Scientist: The starting design is an antibody Fv against IscX, an Fe-S assembly protein from Chloroflexota.

The target sequence is: MVCERKYTSMTLNWESTYAIAMELRRQHREVDIAEVSLQQIYNWTLELPEFEDDPALANDDILYAIYQDWFEENTHYGRK

The starting Fv is: VH: QVQLVQSGAEVKKPGASVKVSCKAFGYTFTSYLMHWVRQAPGQGLEWVGWIYPKRGSTRYAQKFQGRVTMTRDTSISTAYMELSRLRSDDTAVYYCARALTPKTLVLGSWGQGTMVTVSS VL: DIQMTQSPSSVSASVGDRVTIACQASQYVSNYLNWYQQRPGKAPQLLIYKASNLQSGVPSRFSGSGSGTDFTLTINSLQPEDFATYYCQQSDGFPFTFGGGTKLEIK

How does it sit on the target?

Colleague: Every structure and outcome here reflects a model's prediction of the interface, and none is a laboratory measurement. H: and L: mark the heavy and light chains, each numbered sequentially, and target residues have no prefix.

H:Leu33, H:Trp50 and H:Tyr52 gather around target Pro55, while H:Arg55 and H:Ser57 make polar contacts with Asp54. The third heavy loop reaches Tyr42, Leu46 and the backbone beyond. The light chain follows a target helix, with L:Phe94 against Gln39 and Tyr42, L:Tyr32 against Asn43, and L:Lys50 paired with Glu47.

Scientist: The first step puts tyrosine in place of L:Asp92. What happens?

Colleague: It is predicted to improve binding greatly, and this becomes the working design. The aspartate offered only a backbone hydrogen bond to Gln39. Tyrosine lies against Gln39 and Gln40, hydrogen-bonds to Ser37, and has a backbone hydrogen bond with Asn43. Its broad ring and polar tip probably suit this end of the helix, outweighing a lost contact between H:Leu105 and Tyr42.

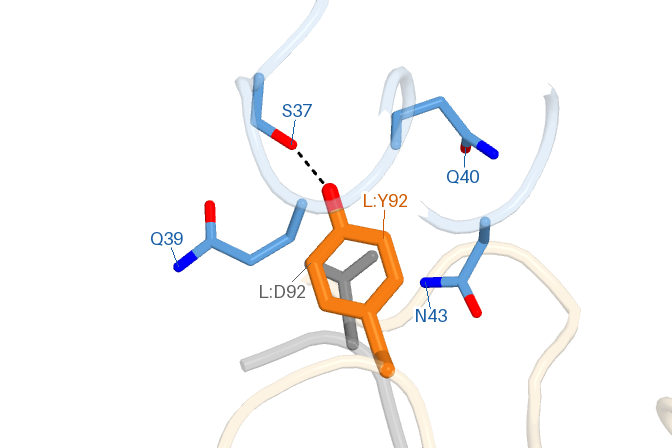
Tyrosine (orange) in place of L:Asp92 (gray), with target Ser37, Gln39, Gln40 and Asn43 in blue. In every panel, a dashed line is a polar contact in that particular model; a bond that most other predictions lack is treated as absent in the text.

Scientist: What about arginine in place of L:Lys50, with threonine in place of L:Gly93?

Colleague: That pair is expected to reduce affinity, so it is dropped. Arginine preserves the salt bridge to Glu47. Threonine rests on Gln39 and hydrogen-bonds to it, where glycine only grazed it, and H:Trp50 gains contact with Ala56. These added contacts don't explain the setback.

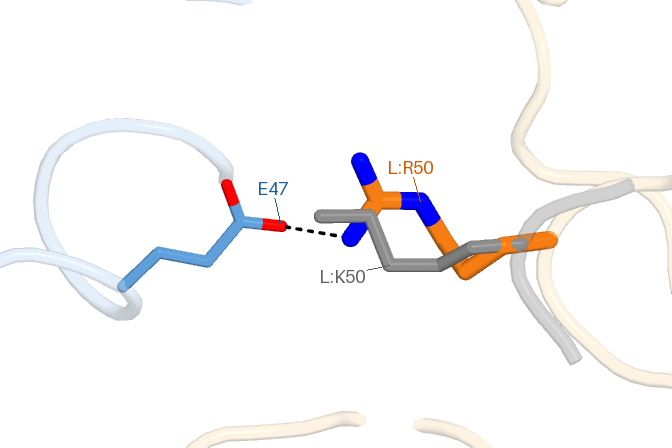
Arginine in place of L:Lys50, with target Glu47.

Scientist: And phenylalanine in place of H:Leu33, with methionine in place of L:Tyr32?

Colleague: Together they are predicted to impair binding severely, and neither stays. In the working design, H:Leu33 touches Pro55, while L:Tyr32 hydrogen-bonds to Gln40 and Glu47 and lies along Asn43 and Glu47. The variant cannot be placed reliably, so its contacts are unknown. Methionine lacks the hydroxyl and phenylalanine adds bulk, and either could be responsible.

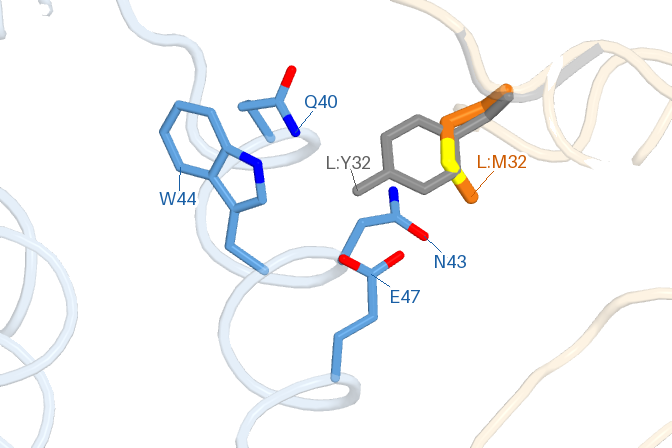
Methionine in place of L:Tyr32, overlaid on the earlier pose with target Gln40, Asn43, Trp44 and Glu47.

Scientist: Next comes leucine in place of L:Tyr32, with threonine in place of L:Tyr92.

Colleague: This step is expected to reduce affinity sharply, so both tyrosines remain. No dependable arrangement of the complex emerges. The two rings covered the stretch from Ser37 to Glu47, and the shorter replacements presumably cannot supply the same mix of packing and hydrogen bonds.

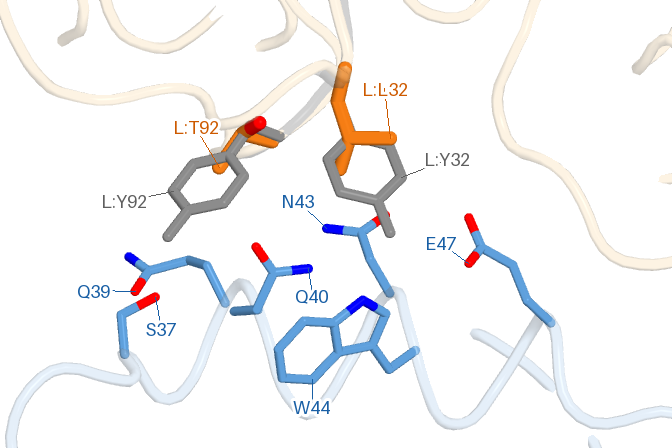
Threonine in place of L:Tyr92 and leucine in place of L:Tyr32, overlaid on the earlier pose with target Ser37, Gln39, Gln40, Asn43, Trp44 and Glu47.

Scientist: How does histidine in place of H:Tyr52 fare, alongside phenylalanine in place of H:Lys103?

Colleague: The combination is predicted to impair binding badly and is set aside. H:Tyr52 sat against Asp54 and Pro55. H:Lys103 touched Pro49 and hydrogen-bonded to the backbone of Leu48 and Phe51. Phenylalanine's side chain cannot donate such bonds, and histidine offers a smaller ring, but with no trustworthy pose these remain possible causes only.

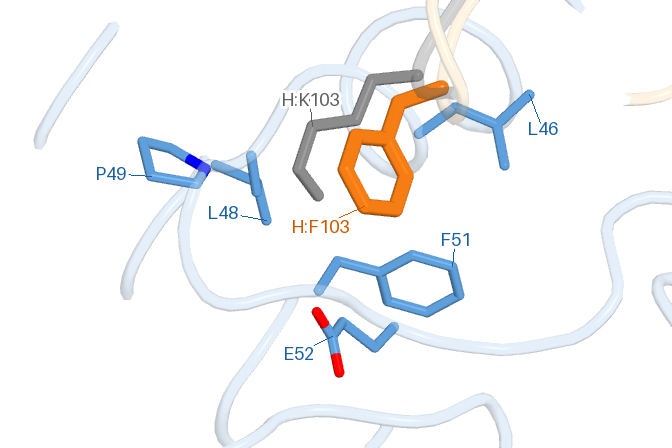
Phenylalanine in place of H:Lys103, overlaid on the earlier pose with target Leu46, Leu48, Pro49, Phe51 and Glu52.

Scientist: What follows from alanine in place of H:Leu107 and lysine in place of L:Asn31?

Colleague: They are expected to reduce affinity greatly, and both are discarded. Neither original residue has a consistent target contact, yet the variant's placement becomes uncertain, so the contacts give no explanation. An indirect effect on loop shape is conceivable.

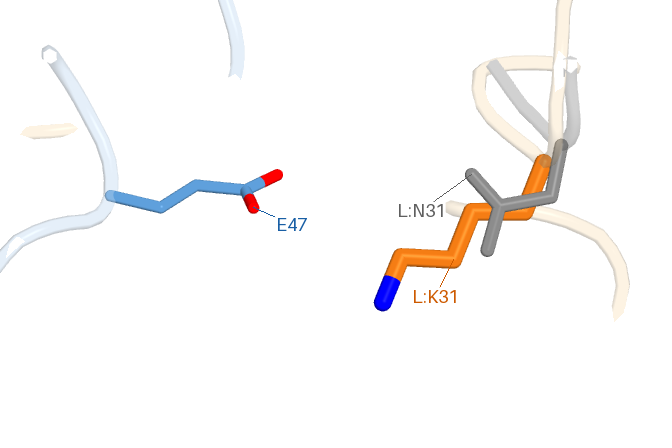
Lysine in place of L:Asn31, with target Glu47.

Scientist: Then tyrosine in place of L:Phe94, with threonine in place of L:Phe96?

Colleague: These are predicted to improve binding, and both join the working design. L:Tyr94 keeps the ring contact with Tyr42 and adds a hydrogen bond to it, while neither residue at L:96 steadily touches the target. The heavy chain's contacts shift too. H:Trp50 gains Ala56, H:Leu33 leaves Pro55, and H:Lys103 trades its bonds to the target backbone for packing against Leu46 and Pro55. The new hydroxyl may help, but the credit belongs to the pair.

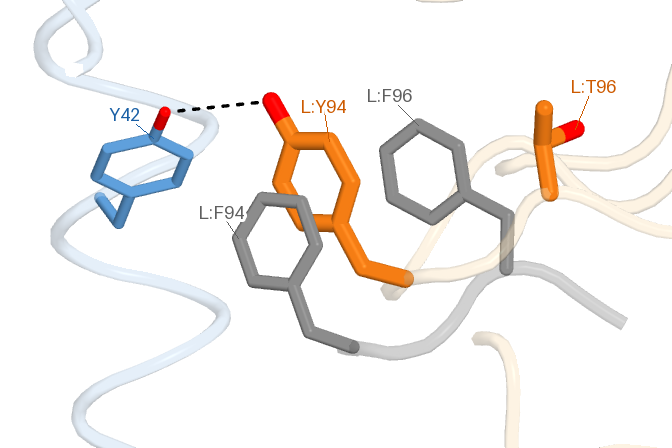
Tyrosine in place of L:Phe94 and threonine in place of L:Phe96, with target Tyr42.

Scientist: What does arginine in place of L:Tyr32 do by itself?

Colleague: It is expected to reduce affinity steeply, so tyrosine stays. A positive charge might seem a good partner for Glu47, but the model finds no convincing way to seat this variant. A flexible arginine probably cannot replace a flat ring that rests on Asn43 and Glu47 while bonding to Gln40 and Glu47.

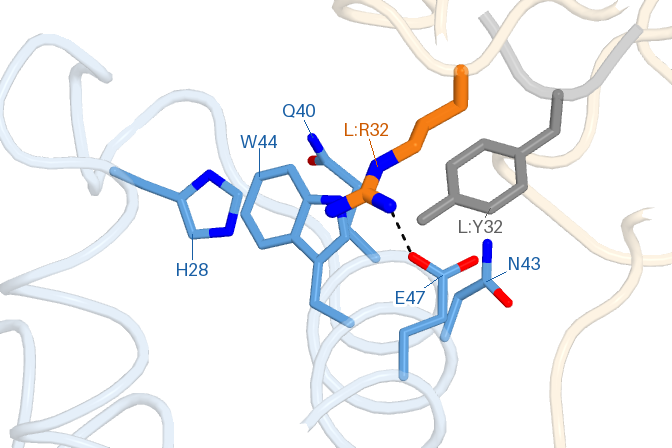
Arginine in place of L:Tyr32, with target His28, Gln40, Asn43, Trp44 and Glu47.

Scientist: Suppose arginine in place of L:Tyr32 comes with phenylalanine in place of L:Tyr94.

Colleague: That too is predicted to impair binding severely and is rejected. It removes the ring beside Asn43 and the hydroxyl beside Tyr42, and leaves no reliable pose. Since arginine alone already carries a large penalty, this says little about phenylalanine.

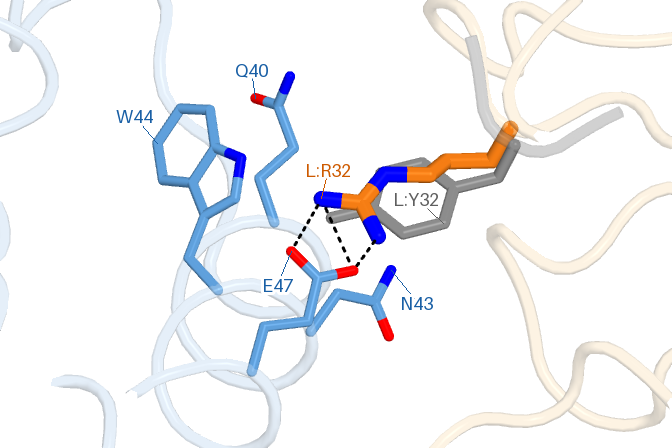
Arginine in place of L:Tyr32, with target Gln40, Asn43, Trp44 and Glu47.

Scientist: And threonine in place of L:Tyr32?

Colleague: The substitution is expected to reduce affinity greatly, leaving the working design as it is. Again the complex is too uncertain to read. Threonine has a hydroxyl, but holds it close to the backbone, probably too far from Gln40 and Glu47, and it has no ring to lay against Asn43.

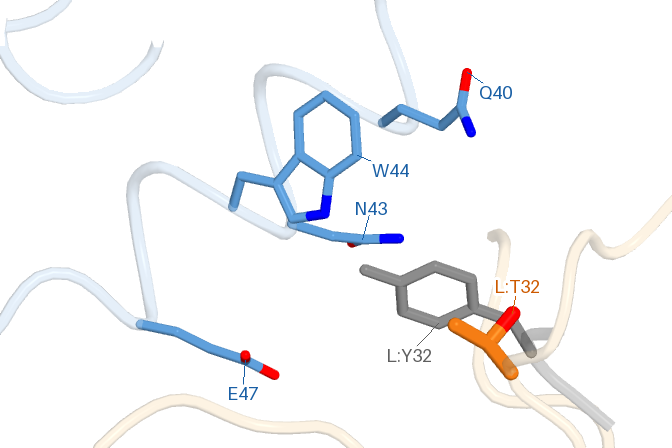
Threonine in place of L:Tyr32, with target Gln40, Asn43, Trp44 and Glu47.

Scientist: On the heavy chain, what about alanine in place of H:Ser57?

Colleague: Alanine there is predicted to impair binding heavily, so serine is retained. The substitution removes just the hydroxyl from a residue that hydrogen-bonded to Asp54, and the Fv no longer has a well-defined position. That suggests this small polar contact is an important anchor.

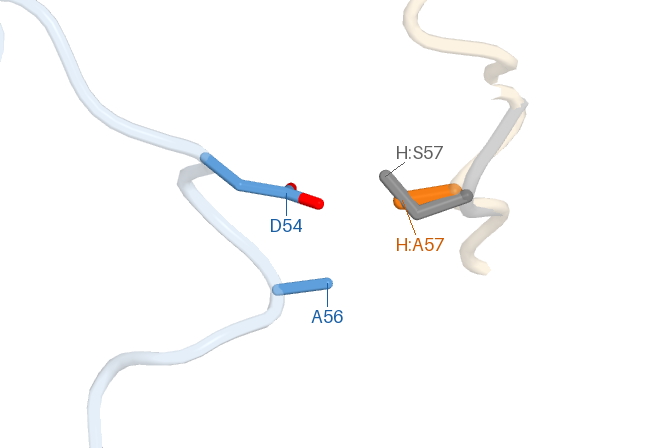
Alanine in place of H:Ser57, overlaid on the earlier pose with target Asp54 and Ala56.

Scientist: The next step has aspartate in place of H:Ser31 and leucine in place of L:Pro95.

Colleague: This pair is expected to enhance affinity, and both are carried forward. Neither position holds a steady target contact before or after. Elsewhere, Glu52 gains a hydrogen bond from H:Tyr52 and a salt bridge with H:Lys54, and Tyr42 now hydrogen-bonds to H:Arg59 instead of L:Tyr94. The effect looks indirect, perhaps through loops settling differently, and cannot be assigned to either substitution.

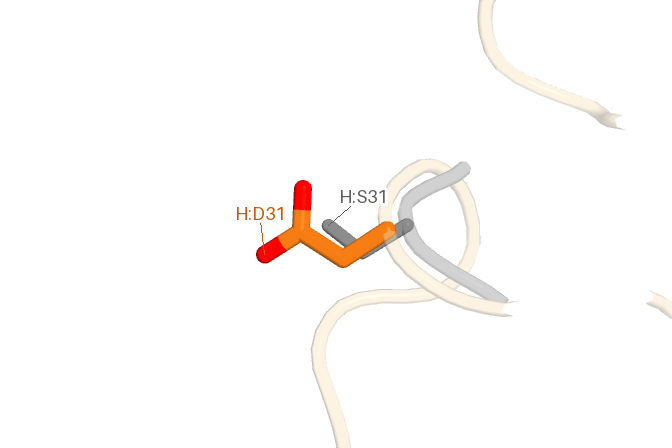
Aspartate in place of H:Ser31, with no target residue near enough to be drawn.

Scientist: How about leucine in place of H:Arg59, with isoleucine in place of L:Tyr94?

Colleague: They are predicted to impair binding greatly and are left behind. Both original residues met Tyr42, arginine through a hydrogen bond and tyrosine through packing. Leucine makes no lasting contact, and isoleucine only brushes Gln39 and Tyr42. Loosening two holds on the same target ring is a plausible cause.

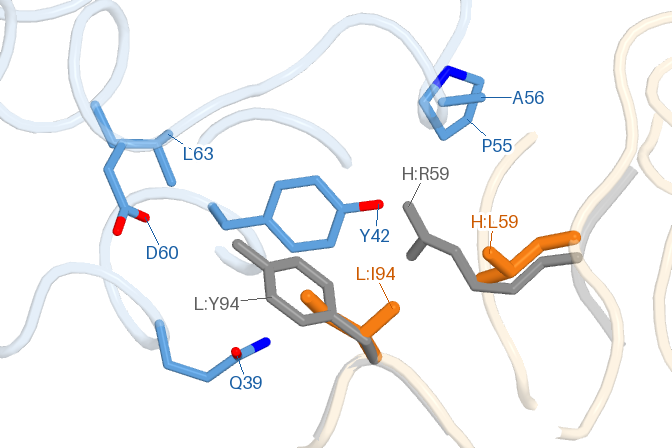
Isoleucine in place of L:Tyr94 and leucine in place of H:Arg59, with target Gln39, Tyr42, Pro55, Ala56, Asp60 and Leu63.

Scientist: And leucine in place of L:Tyr94, alone?

Colleague: Predicted binding is about the same, and the working design keeps tyrosine. Leucine still sits against Tyr42, so an aromatic ring seems unnecessary here. The previous step's loss may therefore come from removing H:Arg59, from isoleucine's different branching, or from both.

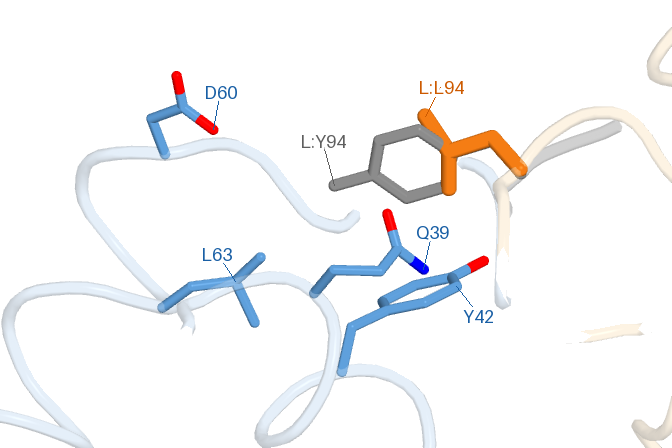
Leucine in place of L:Tyr94, with target Gln39, Tyr42, Asp60 and Leu63.

Scientist: What of lysine in place of L:Tyr32, with threonine in place of L:Gly93?

Colleague: Those substitutions are expected to reduce affinity drastically, and neither is adopted. No credible pose remains to inspect. Glycine only skimmed Gln39, whereas tyrosine engaged Gln40, Asn43 and Glu47. Losing that tyrosine fits the earlier results, though L:Thr93 also appeared in another unfavorable pair and may contribute.

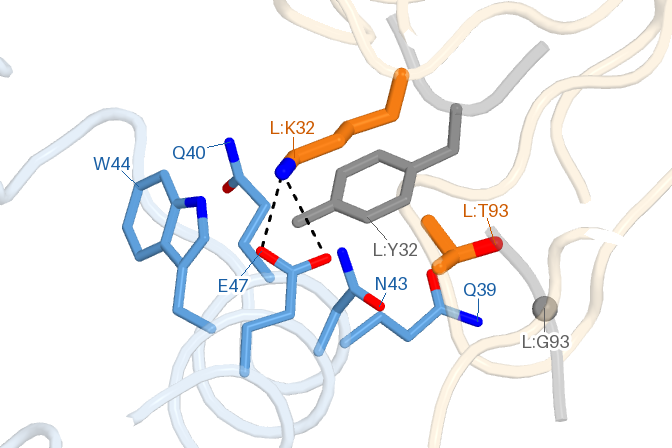
Lysine in place of L:Tyr32 and threonine in place of L:Gly93, with target Gln39, Gln40, Asn43, Trp44 and Glu47.

Scientist: And asparagine in place of H:Lys54?

Colleague: Expected affinity is essentially unchanged, so lysine stays. Asparagine has no consistent target contact, and Glu52 loses both that salt bridge and its hydrogen bond with H:Tyr52. These contacts apparently add little, perhaps because water satisfies the same groups nearly as well.

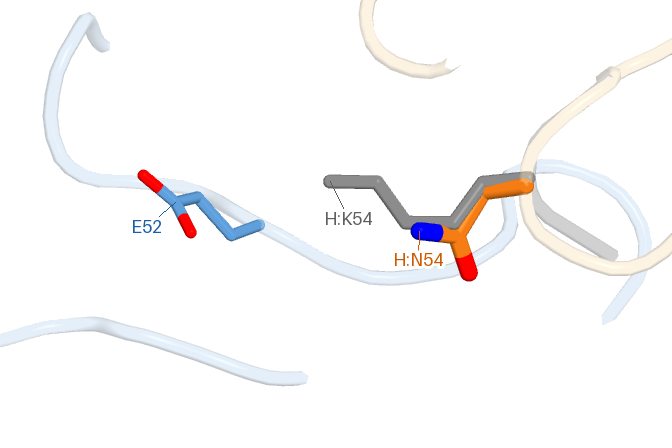
Asparagine in place of H:Lys54, with target Glu52.

Scientist: Which design comes out best overall?

Colleague: The one carrying H:Asp31, L:Tyr92, L:Tyr94, L:Leu95 and L:Thr96. Together these are predicted to improve binding greatly over the start, though confidence in the modelled interface is moderate.

Its sequence is: VH: QVQLVQSGAEVKKPGASVKVSCKAFGYTFTDYLMHWVRQAPGQGLEWVGWIYPKRGSTRYAQKFQGRVTMTRDTSISTAYMELSRLRSDDTAVYYCARALTPKTLVLGSWGQGTMVTVSS VL: DIQMTQSPSSVSASVGDRVTIACQASQYVSNYLNWYQQRPGKAPQLLIYKASNLQSGVPSRFSGSGSGTDFTLTINSLQPEDFATYYCQQSYGYLTTFGGGTKLEIK

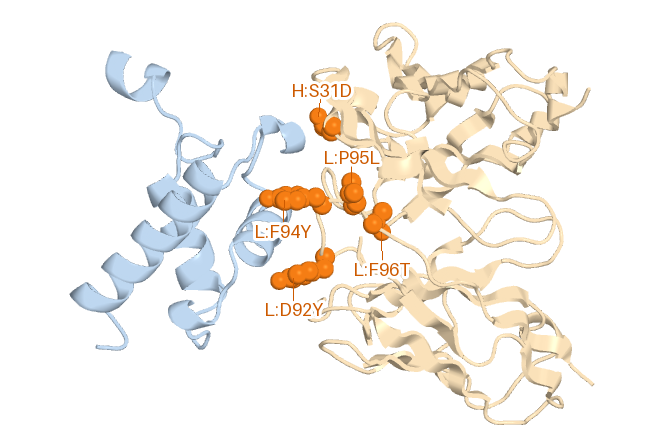
The whole final complex, with the target in pale blue, the binder in pale orange and the side chains that differ from the start as orange spheres.

Scientist: So what does this target want from a binder?

Colleague: Along the stretch from Ser37 to Glu47, the predictions favor tyrosines that both pack and hydrogen-bond. L:Tyr92 gives the one gain traceable to a single substitution, and every variant lacking L:Tyr32 fares far worse. At Asp54 they favor the small hydroxyl of H:Ser57, with the rings of H:Trp50 and H:Tyr52 on neighboring Pro55, although neither ring is tested alone. Target Tyr42 appears to want a packing partner at L:94, where tyrosine or leucine serves, and possibly a hydrogen bond from H:Arg59.

The predictions argue against trading L:Tyr32 for a charged or short side chain, stripping the hydroxyl from H:Ser57, or weakening both contacts to Tyr42 at once. They also favor looking beyond visible contacts, since the H:Lys54 salt bridge appears dispensable, while a pair of substitutions with no steady hold on the target is expected to enhance affinity.